# Editing a minibinder against a DUF3109 family protein

The target is a DUF3109 family protein from Emticicia.

Target sequence: MNNHKLLILASCAYGYIGKCQCCEKYNLVFNNQLFIFSEDDLRQFRVIFEDEKTIFEAGELCCNGRTMGMRTPMNNFYLMFTPKELEHFRNMLDDTFVMIEVNKVLQY

Starting minibinder: GPPEYELVPVKVKLKKAKKPRTVKFLVDKDDDVVEPFMPGMKIGNPTPNPNASPEDKAELRELVRAAKSGDPKVLELPN

Backbone model:
Amino acid sequence: MNNHKLLILASCAYGYIGKCQCCEKYNLVFNNQLFIFSEDDLRQFRVIFEDEKTIFEAGELCCNGRTMGMRTPMNNFYLMFTPKELEHFRNMLDDTFVMIEVNKVLQY
Amino acid sequence: GPPEYELVPVKVKLKKAKKPRTVKFLVDKDDDVVEPFMPGMKIGNPTPNPNASPEDKAELRELVRAAKSGDPKVLELPN
């Protein structure tokens, strides 16, 4: 009987990032969104997220107060955040990478 | 039994990050790190880590002792 355990690496009010211990994939849950990444894809996502042209401010009437946008490789698909959501998302992502490297030192 | 473990905050800096972040380590009475504290963990039932090298254990102990003594050091990691 398989019991898929997530090692939770970081969390915030809107979700978490965990590593599936049987398939080595990372799950990022944020609001109603689920991203599933290999470690390499997660690292590339970090590179994209931190690119200076990725995050932009939309107009104040946009998207029910989600005025912070993230460009994606699909030119017709944007992720939208409130400023508070984006702050939490950024911190959660940063904490995750710290925990990944700490766990490697401890060999978890 | 009495609690034998404590949480010690340690600053960790990834080479590519702009600033350090804090990780809480679960440490035993000898200041040896048992595991990083992660969301949902119960302190009273730690999982020992038999795979960490003696060198890594010694480095982590010194970081814990520095943090407890009020002279915190930063753990530098390569990514």

Every structure and binding outcome here is a computed prediction, with nothing measured in the lab.

## 1. L14W and V33R

Together, L14W and V33R sharply reduce predicted binding. In the starting binder, L14 on the first strand lies against target F97, V98 and E101, while loop residue V33 meets target L106. The variant cannot be placed reliably on the target. Tryptophan may be too bulky, or arginine too polar for a leucine partner.

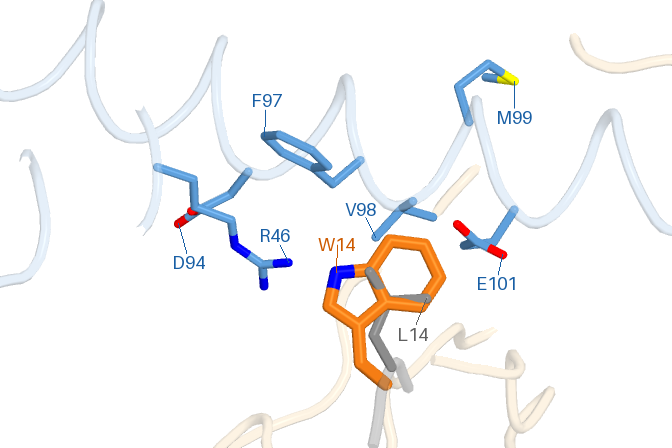
L14W laid onto the earlier pose near target F97, V98 and E101, with the old side chain gray, the new one orange and target residues blue. Throughout, dashed lines are the polar contacts of just the one model drawn; a bond that most other predictions lack is treated as absent in the text.

## 2. R21K and N49L

With R21K and N49L, predicted binding is reduced. On the binder's second strand, R21 forms salt bridges with target D94 and D95, hydrogen-bonds to N91 and touches V98. The shorter lysine keeps all but the D94 bridge. In a binder loop, N49 grazes target Y108, whereas leucine settles against L106. Either edit could be responsible.

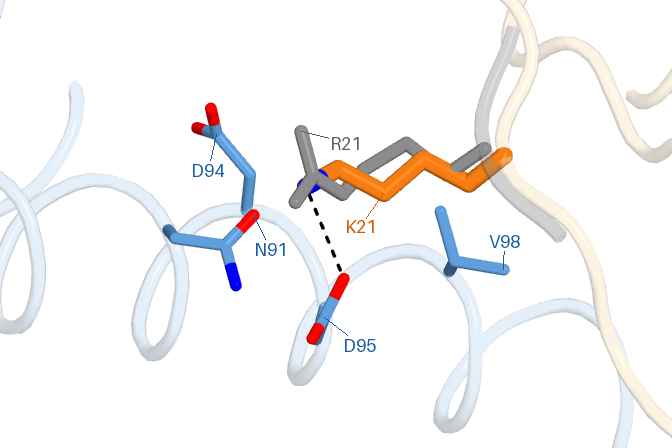
R21K beside target N91, D94, D95 and V98.

## 3. R21V

R21V leaves predicted binding essentially unchanged, so the starting design remains the running best. Valine keeps the contact with target V98 but gives up the salt bridges and hydrogen bond. These appear dispensable, although shifted contacts around binder M38 and M41 may compensate.

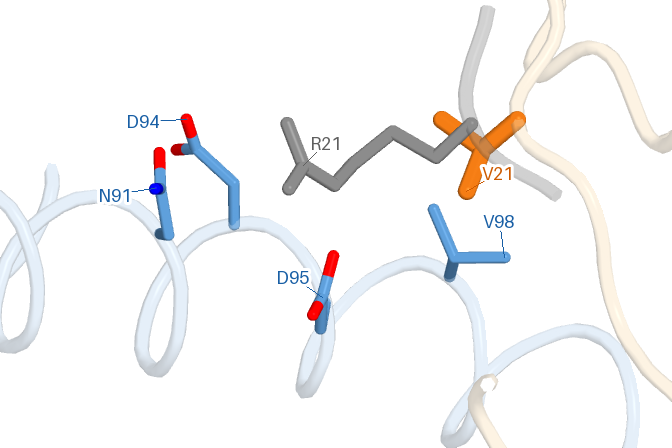
R21V beside target N91, D94, D95 and V98.

## 4. R21N

R21N is far inferior by the score, and no dependable complex emerges. Lost charge alone is an unlikely cause, since valine is tolerated. Arginine and valine both offer hydrocarbon surface to target V98, while asparagine offers little and is generally less suited to a strand.

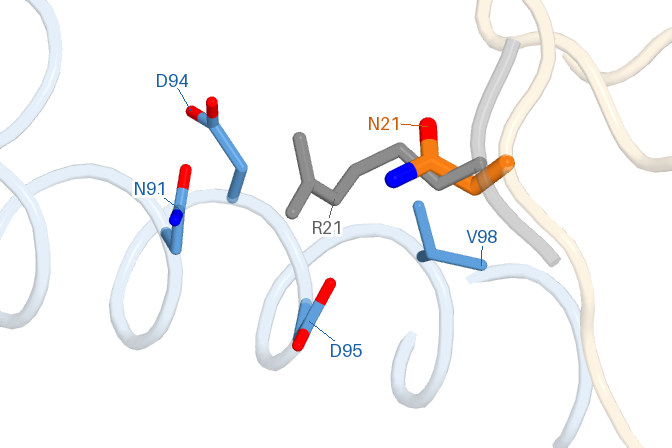
R21N beside target N91, D94, D95 and V98.

## 5. P39F and N49L

Pairing P39F with N49L greatly reduces predicted binding. The binder's loop residue P39 originally rests on target I8 and A10, but the variant's placement is uncertain. Phenylalanine might crowd that strand or loosen the loop. N49L also appears in variant 2, however, and may share the blame.

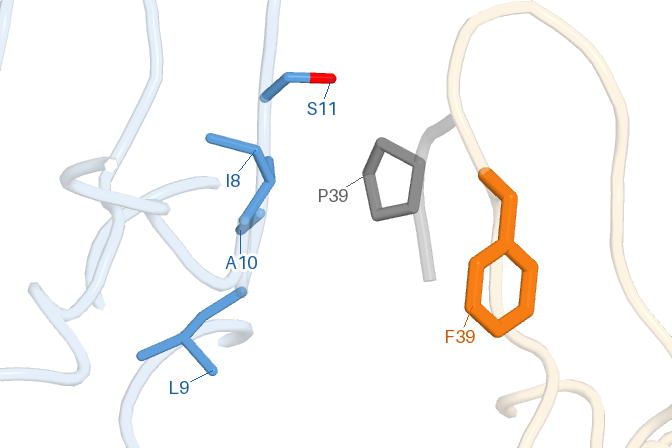
P39F laid onto the earlier pose near target I8, L9, A10 and S11.

## 6. K16I

Predicted binding holds about level with K16I, and the edit is not kept. The binder's loop lysine only brushes target R46, whereas isoleucine lies against it. Removing a positive charge near arginine sounds helpful, but brings no clear benefit here.

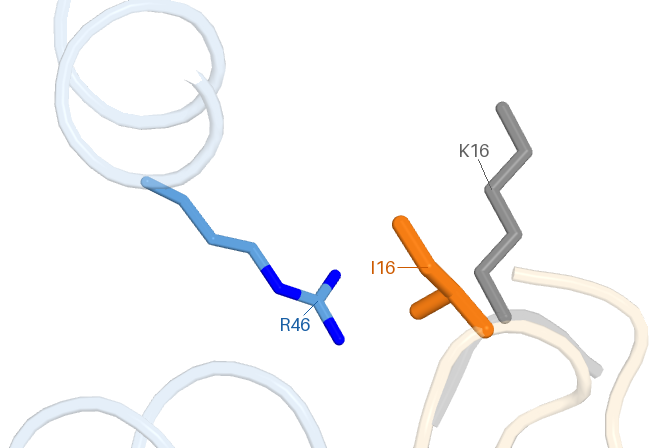
K16I beside target R46.

## 7. F25Y

F25Y causes a large reduction in predicted binding. F25, on the binder's second strand, sits against target V102, and with tyrosine there is no reliable bound arrangement. The only addition is a hydroxyl, which suggests that this hydrophobic spot lacks either the room or a hydrogen-bond partner for it.

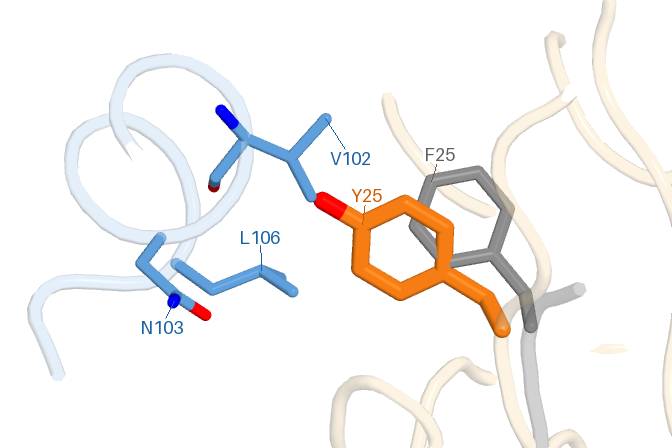
F25Y laid onto the earlier pose near target V102, N103 and L106.

## 8. P48L and P50A

P48L and P50A together improve predicted binding, and this variant becomes the running best. Neither of these binder loop prolines holds a consistent target contact. Now L48 leans on target Y108, and A50 lightly touches L106. The added hydrophobic contact may help, as may a backbone freed from proline's constraints, but neither edit is tested alone.

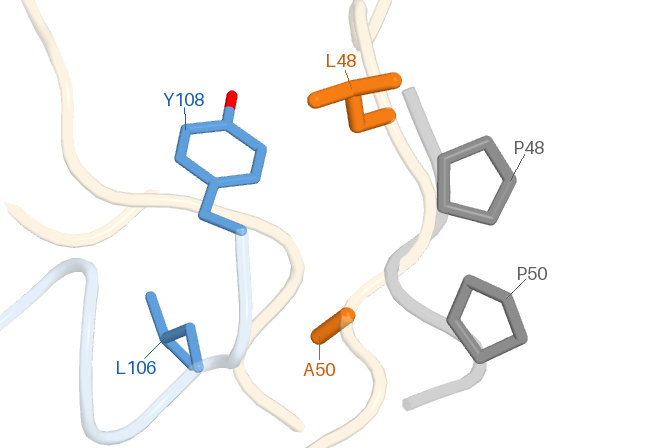
P48L and P50A near target L106 and Y108, with the old binder laid onto the new pose.

## 9. L14Q

Against the new running best, L14Q is inferior by the score. Glutamine still touches target F97 and V98 and adds hydrogen bonds to R46 and the F97 backbone. It loses leucine's contact with E101, though, and binder V12 and L77 both leave target V102. The polar bonds apparently do not repay the lost packing.

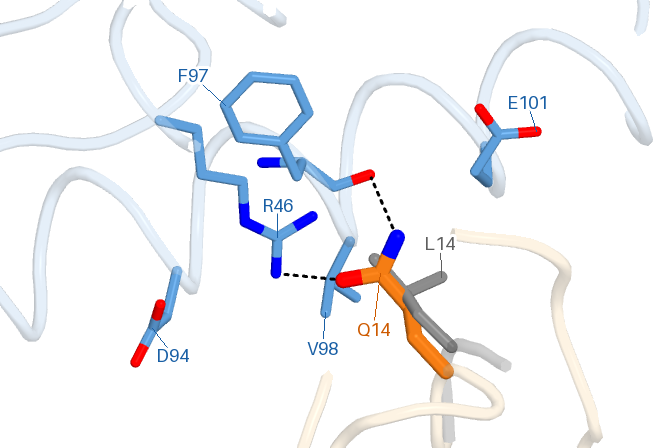
L14Q among target R46, F97, V98 and E101.

## 10. L14A and P36R

Combining L14A with P36R strongly reduces predicted binding and leaves the complex poorly defined. Alanine removes most of the side chain that covers target F97 and V98. On the binder's third strand, arginine brings a long, charged group to where P36 meets target M99, V102 and L106. Either could spoil a hydrophobic contact.

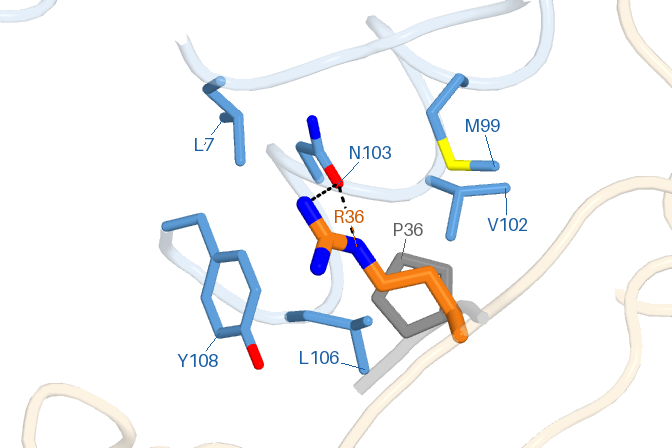
P36R among target M99, V102, L106 and Y108.

## 11. L14R

L14R is far inferior to the running best by the score. Arginine still reaches target F97 and V98 and gains a salt bridge with D94, but it also sits close to the positively charged R46. That repulsion may outweigh the bridge. Binder N79 also loses its hydrogen bond to target E101.

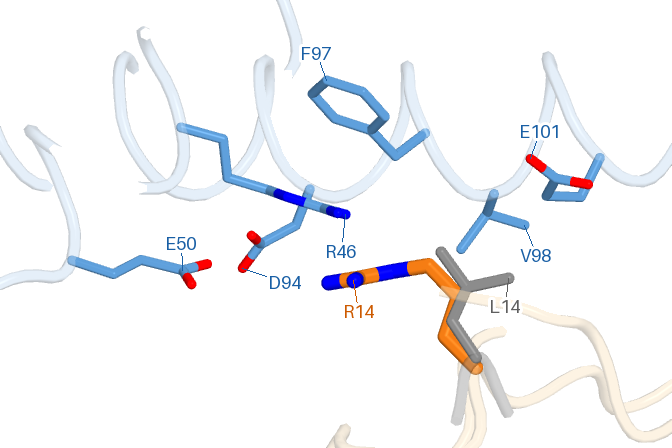
L14R among target R46, D94, F97 and V98.

## 12. F25V and E35D

With F25V and E35D, predicted binding is heavily reduced, and the binder finds no convincing position. Valine may be too short to replace the ring against target V102. E35, on the binder's third strand, only skims target L106 in the running best, so F25V is the likelier cause, though this pair cannot establish that.

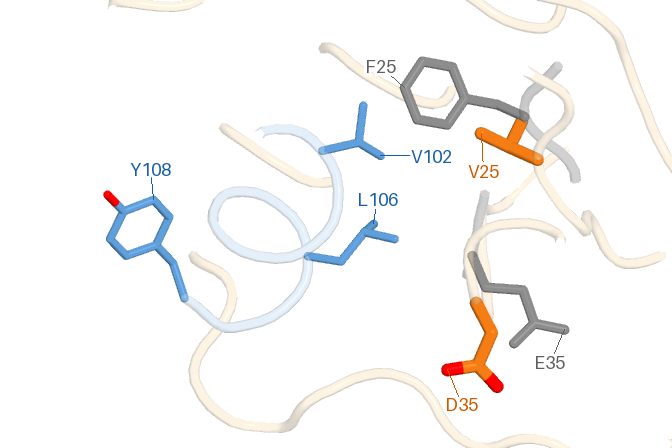
F25V and E35D near target V102, L106 and Y108.

## 13. N79S

N79S reduces predicted binding. In the running best, the binder's terminal N79 touches target R43, hydrogen-bonds to E101 and uses its backbone to bond with R46. Serine retains only packing against E101, probably because it is too short to reproduce asparagine's bonding geometry.

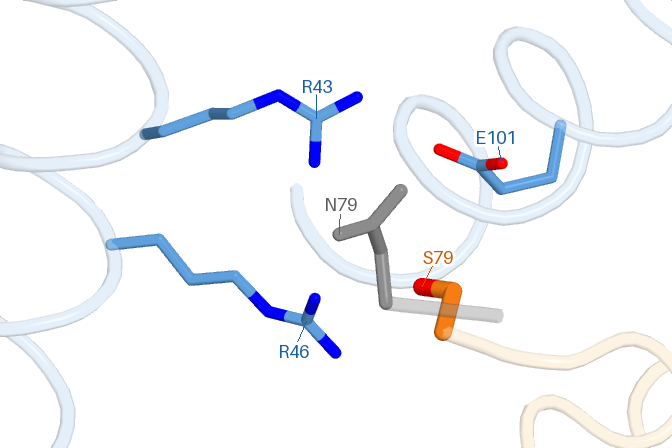
N79S beside target R43, R46 and E101.

## 14. L14V and P78D

The variant carrying L14V and P78D is far inferior by the score. Valine meets target V98 and E101 but falls short of F97. In the binder's tail, P78 grazes target E101, while aspartate makes no lasting contact and might be repelled by it. The neighboring N79 loses its hydrogen bond to E101, so both edits are plausible contributors.

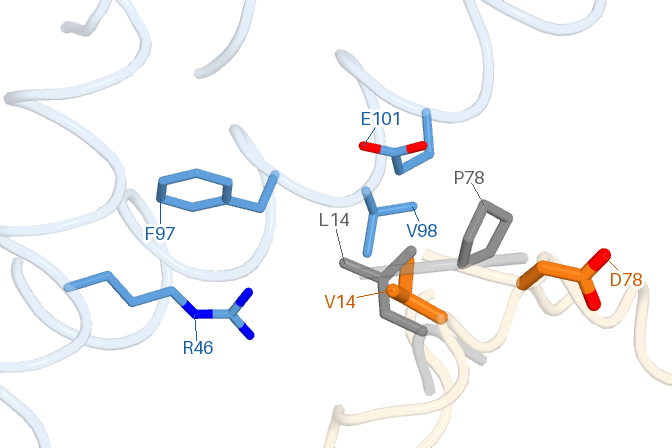
L14V and P78D near target R46, F97, V98 and E101.

## 15. L77M and N79R

L77M with N79R reduces predicted binding by a wide margin. On the binder's fourth strand, methionine preserves leucine's contacts with target E101 and V102 and adds V105. Arginine abandons N79's partners and scarcely reaches target V105, forming no salt bridge with E101 despite their opposite charges. That loss looks the more damaging, although L77M is not tested separately.

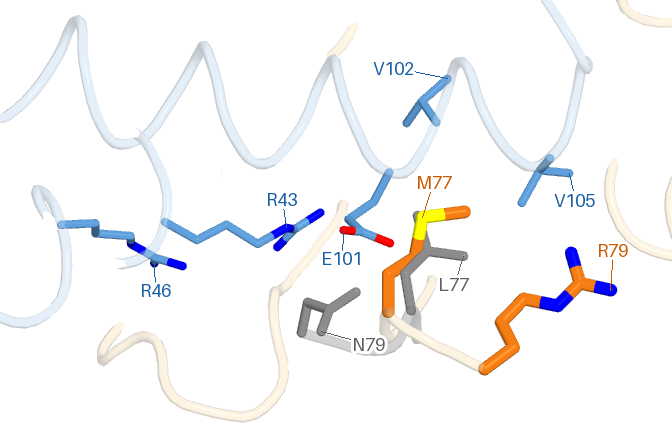
L77M and N79R near target R43, R46, E101, V102 and V105.

## 16. P36A

P36A is superior by the score and joins P48L and P50A in the running best. Alanine only brushes target M99, V102 and L106, where proline presses against them. The adjoining binder loop changes partners: M38 trades target L7 for D95, M41 gains I8, and P39 leaves I8 and A10. A smaller residue may let this region settle, but R21V produces the same shifts without a gain, so the contacts do not fully explain the result.

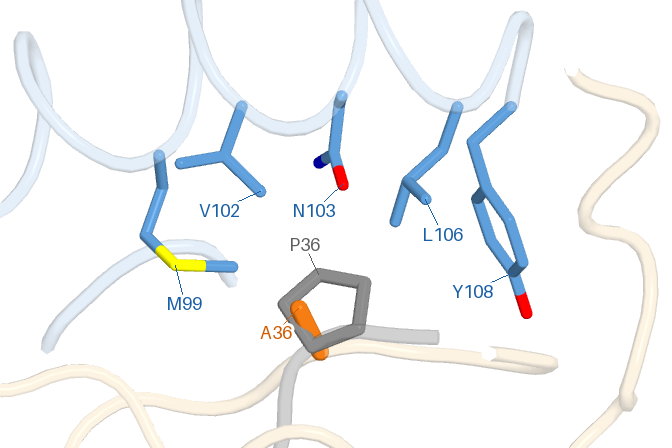
P36A among target M99, V102, L106 and Y108.

## 17. E62K

Predicted binding is about the same with E62K, which is not carried forward. Neither side chain at this position in the binder's helix maintains contact with the target, so the charge reversal probably has little to act on.

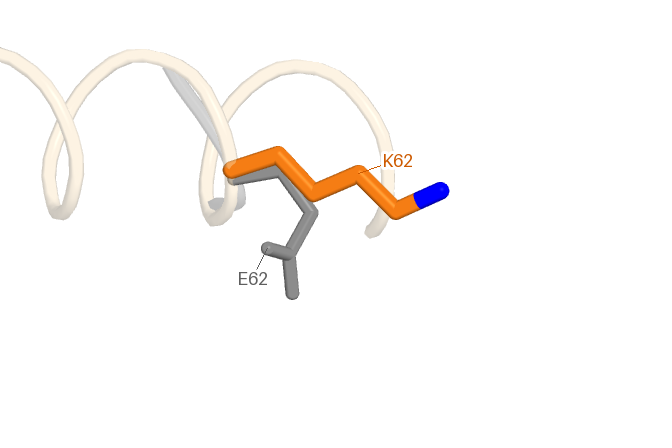
E62K, with no target residue close enough to draw.

## 18. N51K

N51K leaves predicted binding effectively unchanged, and the running best stands. Both versions of this binder loop residue make a backbone-to-backbone hydrogen bond with target L106. That bond does not involve the side chain, which likely explains the tolerance.

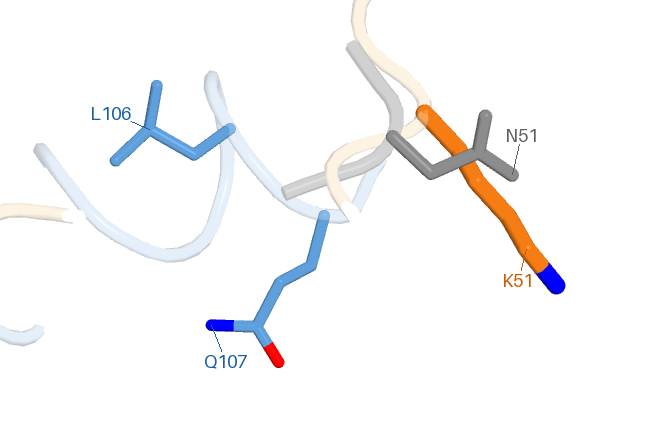
N51K beside target L106 and Q107.

## 19. L14I and N79V

L14I and N79V together reduce predicted binding. Isoleucine keeps leucine's target partners, F97, V98 and E101, though its shape differs. Valine touches target E101, but its side chain cannot hydrogen-bond, and binder R21 also loses its bridge to target D94. The missing E101 bond echoes N79S, without clearing L14I.

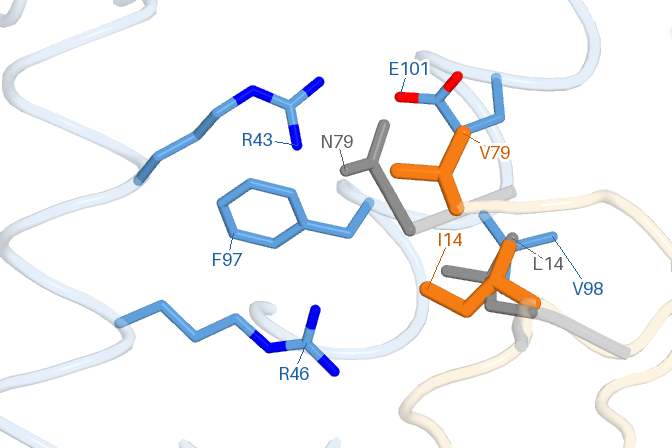
L14I and N79V near target F97, V98 and E101.

## The best design and what the target favors

The overall best carries P36A, P48L and P50A. Its predicted binding is greatly improved over the start, and its interface is modelled with confidence.

Final sequence: GPPEYELVPVKVKLKKAKKPRTVKFLVDKDDDVVEAFMPGMKIGNPTLNANASPEDKAELRELVRAAKSGDPKVLELPN

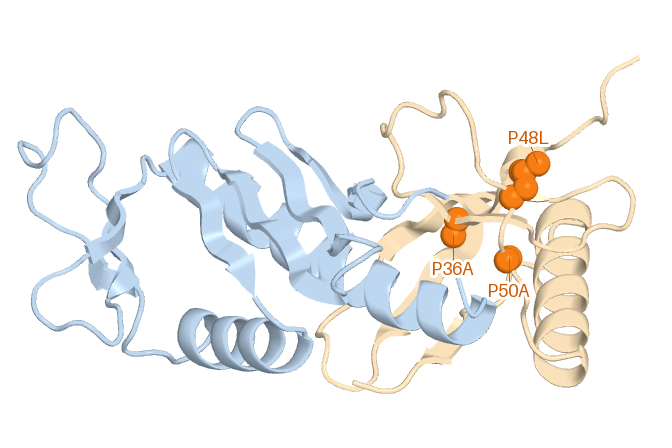
The final complex, with the target pale blue, the binder pale orange and the side chains changed by P36A, P48L and P50A as orange spheres.

The predictions favor hydrophobic cover along the target helix from F97 to L106, supplied by binder V12, L14, V23, F25, V33 and L77. Leucine at 14 and phenylalanine at 25 look especially important, since every variant replacing either fares worse. Nearby, binder M38 covers target D95 and M99, and M41 meets I8 and A10.

Around that core, the predictions favor asparagine at binder position 79, hydrogen-bonded to target E101. Position 21 accepts arginine or valine, both of which reach target V98. A small alanine suits position 36, and leucine with alanine is preferred to the prolines at 48 and 50. In the final model, that binder loop holds target Y108 through T47 and N49, and target L106 through A50 and the backbones of N51 and A52.

The predictions argue against polar or positively charged residues at binder position 14, asparagine at 21, tyrosine at 25 and replacements at 79 that give up the hydrogen bond. An extra polar contact appears to be a poor trade when it disturbs the packing along the target helix.